A minibinder against a putative anti-sigma factor from Rhodothermus

The target was a putative anti-sigma regulatory factor, a serine/threonine protein kinase, from Rhodothermus.

Target sequence: MMKEVRYRFNNLEDLIDRVHALFAKPDAGLPLPPENEDLRYRVQLTVHEWLANLIQHAHFGNRAPSIELTIRSNGRIVECFIDDNSEGFDLNGRLESNPSIQEAFPERGMGLHFIRACTQKLRYIRLKDGRHRLVFTLANDEDPWLDIPF

Starting binder sequence: RRRRRRLKHSRYRFELLVKIVGSKFGKLYIRLRKSGMSPDDIERELRKLVEKMIKIMEKVIRELLRAEE

The predicted pose of the binder on its target:
């Protein structure tokens, strides 16, 4: 059975701090396996890096920024959505799940490398209502970071 | 202003990575102990993790120190 929580942020003010506080709450009710602290921190780091990317690079035009974080899990799989109302990015070649082993770890691209290192599946799609969604999945019994050379 | 945002980004990134590294060392050690692996093989596996972490952390610390300037 999938448990789900959703959080909506209607502006970018102190967003990084607000999300950090959300994950720091001991009884936030996040549907994450309690025995797997590594998975919880990997979810948090992924959210952190993507939100920093939106704050730094996204264009919202005349729209008030709106971001929605969804975390859902059945105890074996954690699936997260980060939805934004920005104009979006062209990331098709940069988010593929199998990065080159020989690729350098660039300082300015560290965020995307951490996102890839922390997750098993990663997709970036456009929703019917025009919003953009980052979808990422983690498995409770796997750790992709230990398998990926740095 | 932009430096302040970059500093917060780098600071949280560093803090989260420290927590992830600590969690991975604990998790790996326990698994290797339970597998019956020899002490020498345990050391070898933990050293591989240290080497990966050093490469990552050097870049992250360099970014953080630049943001603090």
């Amino acid at each position: 059975m999938m448990k789900e929580v959703r959080y909506r942020f209607n502006n970018l003010e102190d967003l990084i701090d607000r999300v950090h506080a959300l994950f720091a709450k001991p009884d936030a009710g996040l549907p994450l396996p309690p025995e797997n602290e590594d998975l919880r921190y990997r979810v948090q780091l992924t959210v952190h890096e993507w939100l920093a990317n939106l704050i730094q690079h996204a264009h919202f035009g005349n729209r008030a920024p709106s971001i929605e974080l969804t975390i859902r899990s059945n105890g074996r799989i954690v699936e997260c959505f980060i939805d934004d109302n920005s104009e979006g990015f062209d990331l098709n070649g940069r988010l593929e799940s199998n990065p080159s082993i020989q690729e350098a770890f660039p300082e300015r691209g560290m965020g995307l490398h951490f996102i890839r290192a922390c997750t098993q599946k990663l997709r970036y799609i456009r929703l019917k209502d025009g919003r953009h969604r980052l979808v990422f999945t983690l498995a409770n019994d796997e750790d992709p970071w230990l398998d990926i050379p740095f | 202003r932009r430096r302040r945002r970059r500093l917060k980004h780098s600071r949280y990134r560093f803090e989260l990575l420290v927590k992830i590294v600590g969690s991975k060392f604990g998790k790996l050690y326990i698994r290797l102990r339970k597998s019956g692996m020899s002490p020498d093989d345990i050391e070898r596996e933990l050293r591989k993790l240290v080497e990966k972490m050093i490469k990552i952390m050097e870049k992250v610390i360099r970014e953080l120190l630049r943001a603090e300037e």

All structures and binding effects described here were computed, and none was measured.

The first design made the swaps Tyr12Thr, Leu17Gln, Ile20Met and Glu63Asp in the binder, and it came out far behind the start in the prediction. The binder could no longer be placed reliably. On its first helix, Tyr12 had lain against the target's Ile16, His20 and His48 and hydrogen-bonded to Asp17, while Leu17 and Ile20 had shared the target's Leu45 and Trp145. Shrinking the ring and putting an amide on that oily surface were plausible costs, though neither was tested alone. The start remained the running best.

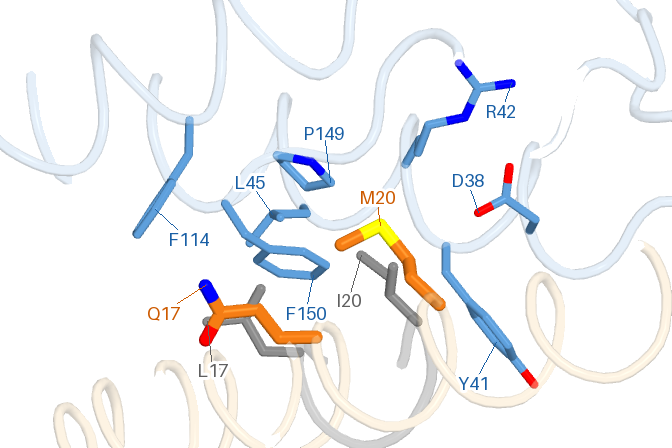
Ile20Met and Leu17Gln near the target's Tyr41, Arg42, Leu45 and Phe114, with old side chains gray, new ones orange and target residues blue. These views use one predicted model apiece and draw its polar contacts as dashes; some don't hold up in repeat predictions, and the text doesn't count them.

Leu16Asn, Lys19Asp, Lys24Tyr and Arg66Gln together were predicted to destabilize the complex severely. Again no dependable binding arrangement emerged. The binder's Leu16 had rested on the target's Gln44, Leu45 and His48, Lys24 had formed salt bridges with Asp38 and Asp143, and Arg66 had paired with Glu107. Removing those positive charges while adding an aspartate may have suited the acidic partners poorly, and the swaps were discarded.

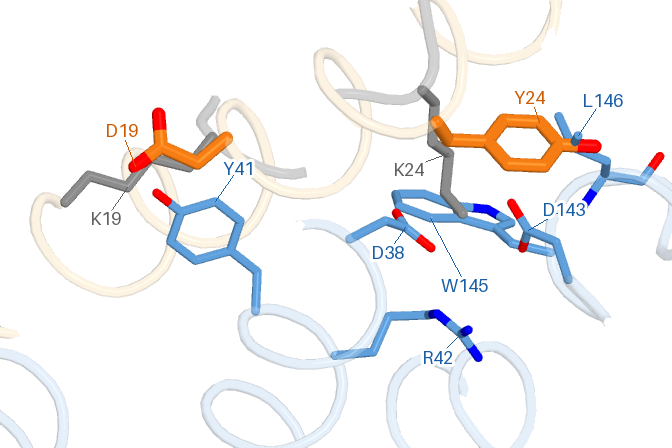
Lys24Tyr and Lys19Asp, laid onto the earlier design's pose, near the target's Asp38, Tyr41, Asp143 and Trp145.

Lys55Val, on the binder's second helix, left the predicted stability about unchanged. Neither side chain touched the target consistently, so there was little to gain or lose. Lysine stayed.

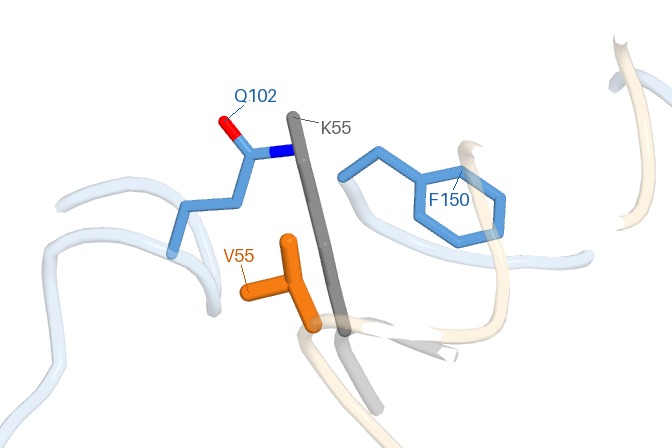
Lys55Val, shown with the target's Gln102 and Phe150.

A design with Arg13Leu, Ser23His, Lys52Gln and Glu63Met fell far behind the running best in the prediction. The binder's Arg13 had formed a salt bridge with the target's Glu49 while lying along Met110 and Phe114. Leucine touched Leu45 and Glu49 but could offer no countercharge, and the binder's nearby His9 lost its hold on the target's His48. Met63 also gave up the target's Met110. The missing salt bridge was a likely contributor, and the set was dropped.

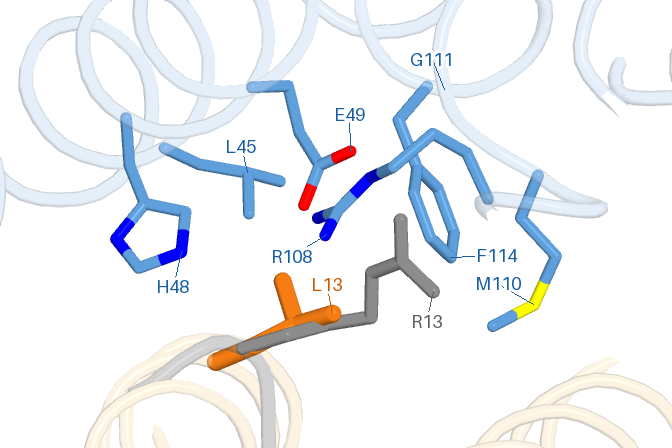
Arg13Leu among the target's Leu45, Glu49, Met110 and Phe114.

The combination of His9Leu, Tyr12Lys, Leu17Asn and Ile20Trp was predicted to destabilize the complex. The binder's Trp20 kept the old isoleucine's partners, reached the target's Cys118 and hydrogen-bonded to Asp38. However, Lys12 lost the target's Ile16 and Asp17, and Asn17 lost Leu45 and Trp145. Those losses may have outweighed whatever the larger ring offered, and the running best stood.

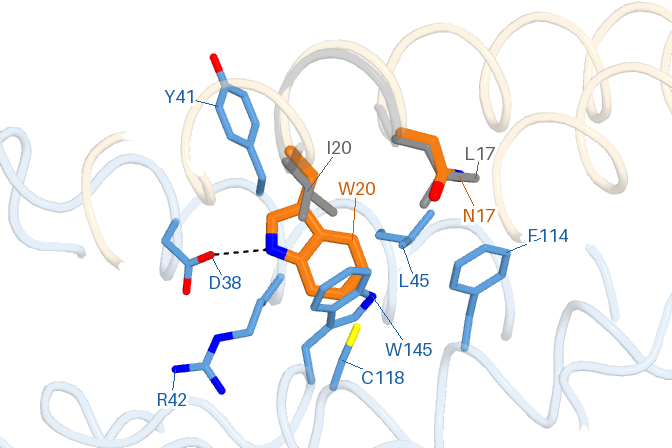
Ile20Trp and Leu17Asn near the target's Asp38, Leu45, Phe114, Cys118 and Trp145.

With Glu63Gln alone, the design came out level in the prediction. Glutamine lay against the target's Met110 just as glutamate had, suggesting that this contact did not need a negative charge. The swap was not retained.

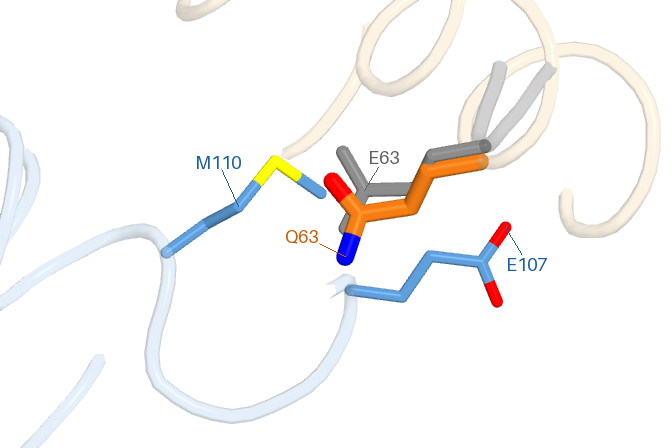
Glu63Gln beside the target's Glu107 and Met110.

Arg13Ile, Ile20Tyr, Lys52Leu and Glu63Met put the next design far behind in the prediction. Its position on the target was too uncertain for new contacts to be read. It once more lacked the arginine that paired with the target's Glu49, and it brought a rigid ring to the site among Tyr41, Arg42, Leu45 and Trp145. Either could have hurt, and none of the swaps was kept.

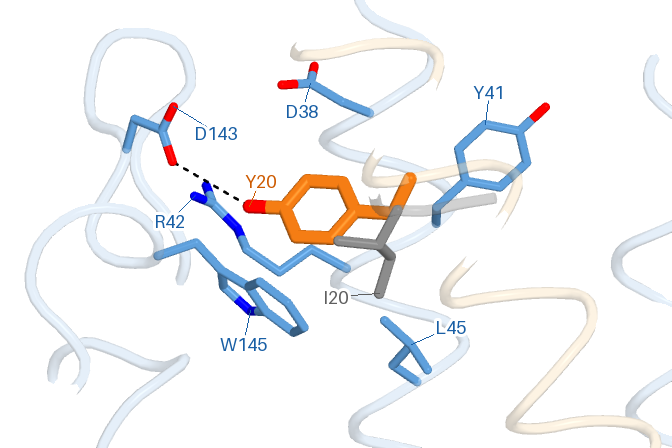
Ile20Tyr near the target's Tyr41, Arg42, Leu45 and Trp145.

Lys59Ala made no appreciable difference to predicted stability. The binder's lysine had only grazed the target's Met110, as did the alanine, so the long side chain appeared dispensable. The running best was unchanged.

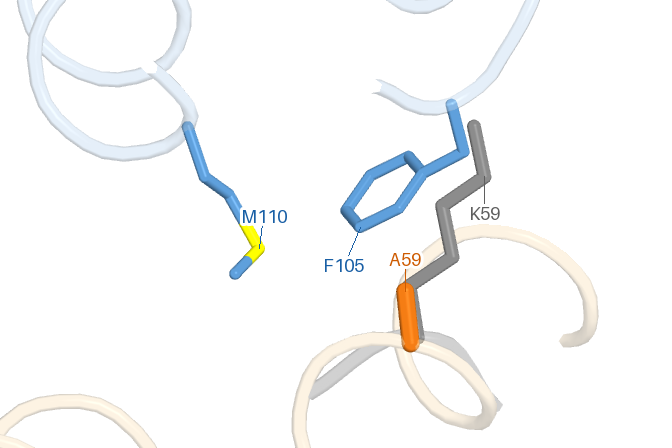
Lys59Ala, shown with the target's Phe105 and Met110.

A large predicted destabilization followed Tyr12Glu, Ile20Val, Lys24Ile and Met53Glu. No trustworthy model of the complex resulted. The binder had gained a carboxylate where Tyr12 used to bond to the target's Asp17, and another where Met53 had touched Trp145, while losing the salt bridges of Lys24. Charge repulsion and lost nonpolar contact were both possible causes, and the design was set aside.

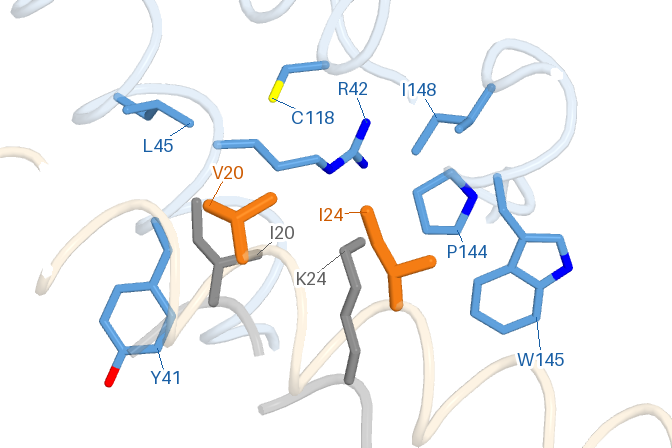
Ile20Val and Lys24Ile near the target's Tyr41, Arg42, Leu45 and Trp145.

The design carrying Ile20Leu, Ser23Val, Lys24Phe and Glu63Met also came out far behind in the prediction. The binder's Phe24 still touched the target's Trp145, but the salt bridges to Asp38 and Asp143 were gone. The whole binder shifted, with its Arg13 leaving the target's Met110, Leu17 leaving Leu45, and Met53 leaving Trp145. This suggested that charge pairing helped hold the helix in register, although the swaps could not be judged separately. All were dropped.

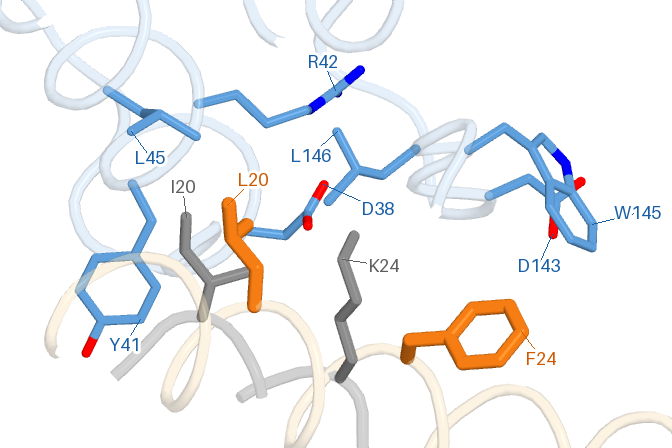
Ile20Leu and Lys24Phe near the target's Asp38, Arg42, Asp143 and Trp145.

Ser23Asn on its own was predicted to stabilize the complex. Like serine, the binder's asparagine sat against the target's Asp38, while the binder's Lys27 lost a hydrogen bond to the target's Asn36. These contacts did not explain the gain, though a longer polar side chain might suit the acidic surroundings. This design became the running best.

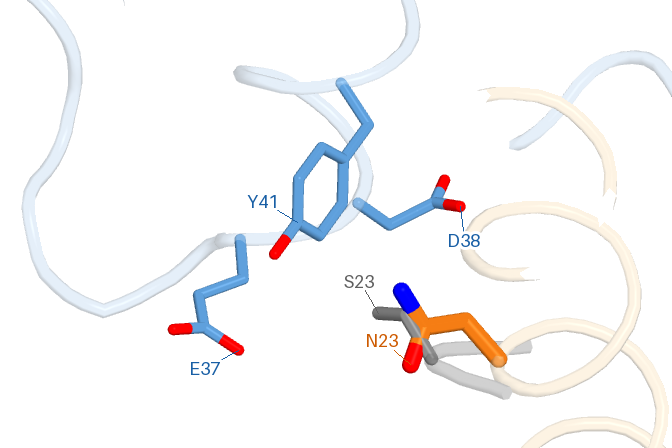
Ser23Asn beside the target's Glu37, Asp38 and Tyr41.

Adding Lys19Met, Lys48Met, Met53Tyr and Ile56Phe left the design behind the new running best in the prediction. On the binder's second helix, Phe56 spread across the target's Ile101, Phe105, Phe114 and Phe150, and Tyr53 traded Trp145 for Phe150. Meanwhile the binder's Lys24 lost its salt bridge to the target's Asp143, and Val60 left Phe114. The bulky rings may have gained contact by disturbing the existing fit. Ser23Asn remained the only swap carried forward.

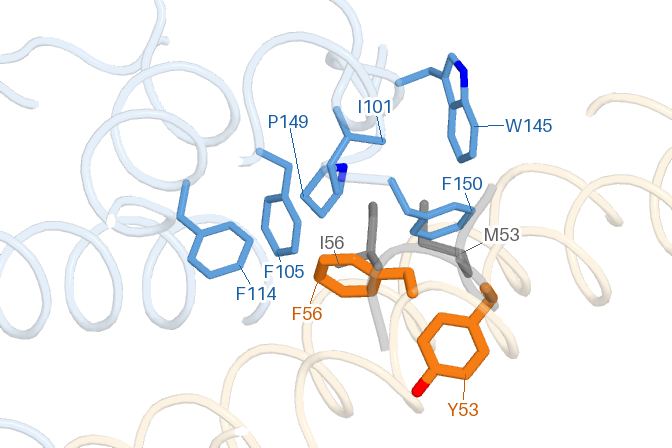
Ile56Phe and Met53Tyr near the target's Ile101, Phe105, Phe114, Trp145 and Phe150.

His9Ile produced a tie in the prediction. The binder's histidine had hydrogen-bonded to the target's Glu49 and Gln56. Isoleucine gave up those bonds but nestled against the target's Ile16, Ala52 and Gln56, and the backbone hydrogen bond to His48 survived. Nonpolar contact apparently made up for the polar bonds. Histidine was retained.

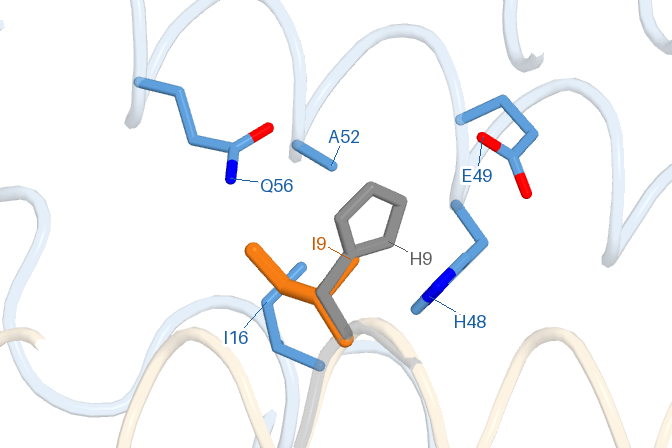
His9Ile among the target's Ile16, His48, Glu49, Ala52 and Gln56.

Together, Lys8Gly, Tyr12Lys, Leu16Val and Lys19Asn were predicted to destabilize the complex. The binder's Gly8 could not replace the lysine's salt bridge to the target's Asp17, and glycine generally weakens a helix. Lys12 kept only the target's His20 from the tyrosine's broad footprint. Val16 and Asn19 both touched the target's Tyr41, so the damage more probably arose around positions 8 and 12. The design was not taken forward.

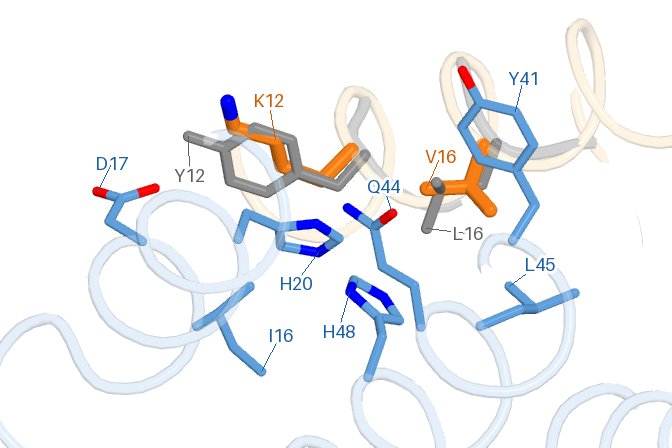
Tyr12Lys and Leu16Val near the target's Asp17, His20, Tyr41, Leu45 and His48.

With Arg5Met, Leu16Ile, Lys19Asn and Ile20Leu, the design came out ahead in the prediction. The binder's Arg5 had touched only the target's Ile55, whereas methionine also covered Ile16, Ala52 and Gln56, a largely nonpolar patch suited to a flexible, uncharged side chain. The binder's own Ile16 added the target's His48 to its contacts with Gln44 and Leu45. Asn19 stayed on Tyr41, and Leu20 exchanged Leu45 and Trp145 for Asp38 and Leu146.

Elsewhere, the binder's Lys8 gained a salt bridge to the target's Asp14, Glu15 hydrogen-bonded to His20, and Asn23 to Glu37, although Lys27 lost a salt bridge to Asp38. No single swap could take the credit, and Lys19Asn and Ile20Leu had both appeared in losing designs, so their company evidently mattered. All four swaps entered the running best.

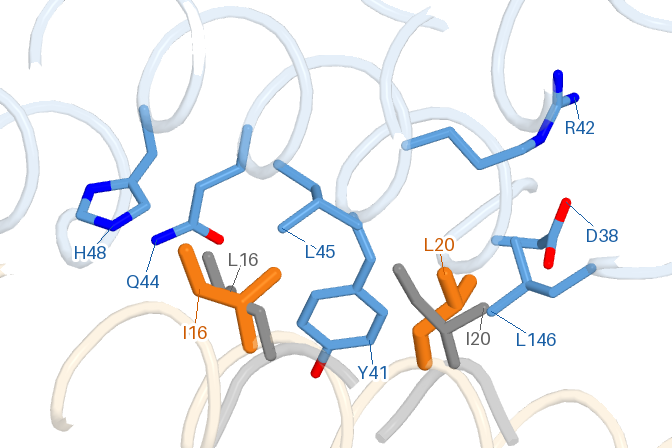
Ile20Leu and Leu16Ile near the target's Asp38, Tyr41, Arg42, Leu45, His48 and Leu146.

Arg1Pro was essentially neutral in the prediction. The position lay at the binder's nonhelical tip, where neither residue held a lasting contact with the target, and arginine was kept.

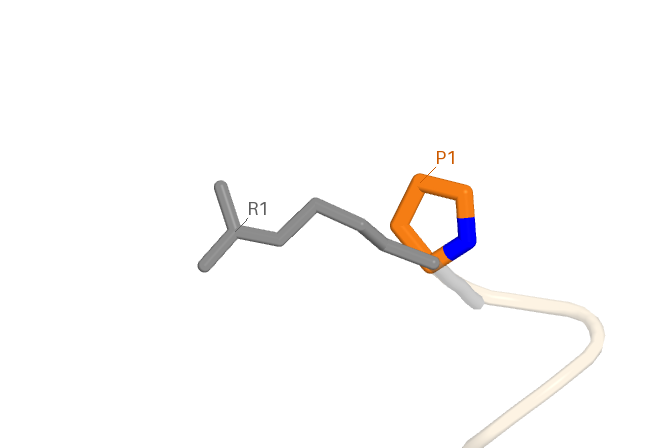
Arg1Pro, with no target residue close enough to be drawn.

The best design overall therefore carried Arg5Met, Leu16Ile, Lys19Asn, Ile20Leu and Ser23Asn. It came out ahead of the start in the prediction, with a confidently modelled interface.

Final binder sequence: RRRRMRLKHSRYRFEILVNLVGNKFGKLYIRLRKSGMSPDDIERELRKLVEKMIKIMEKVIRELLRAEE

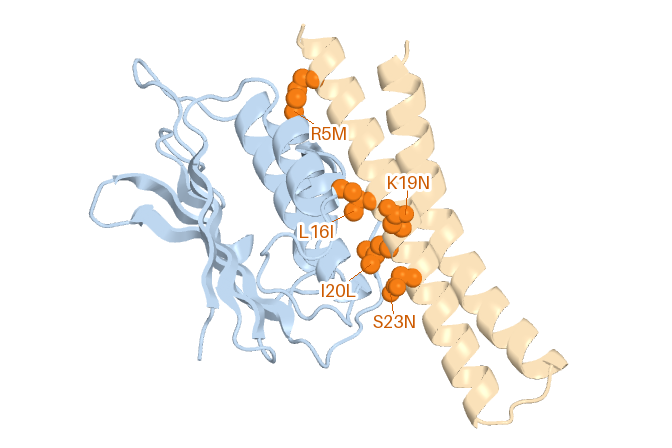
The whole final complex, with the target pale blue, the binder pale orange and the side chains that differ from the start as orange spheres.

Against this target, the predictions favored a first helix with nonpolar side chains flanked by well-placed charges. The binder's Tyr12 covered the target's Ile16, His20 and His48 while bonding to Asp17, and Leu17 met Leu45 and Phe114. Leucine or isoleucine served at binder positions 16 and 20, along the target's helix from Asp38 to His48, and the best design had methionine at position 5 by Ala52 and Ile55. Positive side chains faced the target's acids: Lys8 at Asp14 and Asp17, Arg13 at Glu49, and Lys24 at Asp38 and Asp143. Asparagine at position 23, beside the target's Glu37 and Asp38, was the only predicted gain traced to a single swap. On the second helix, the aliphatic Ile56 and Val60 supported the interface at the target's Phe114.

The predictions disfavored designs that replaced the binder's Tyr12, removed the charge at 8, 13 or 24, made 16 or 17 polar, or put aromatic rings at 20, 53 or 56, though all of that evidence came from combined swaps. They tolerated isoleucine at position 9, glutamine at 63, and the substitutions tried at the peripheral positions 1, 55 and 59.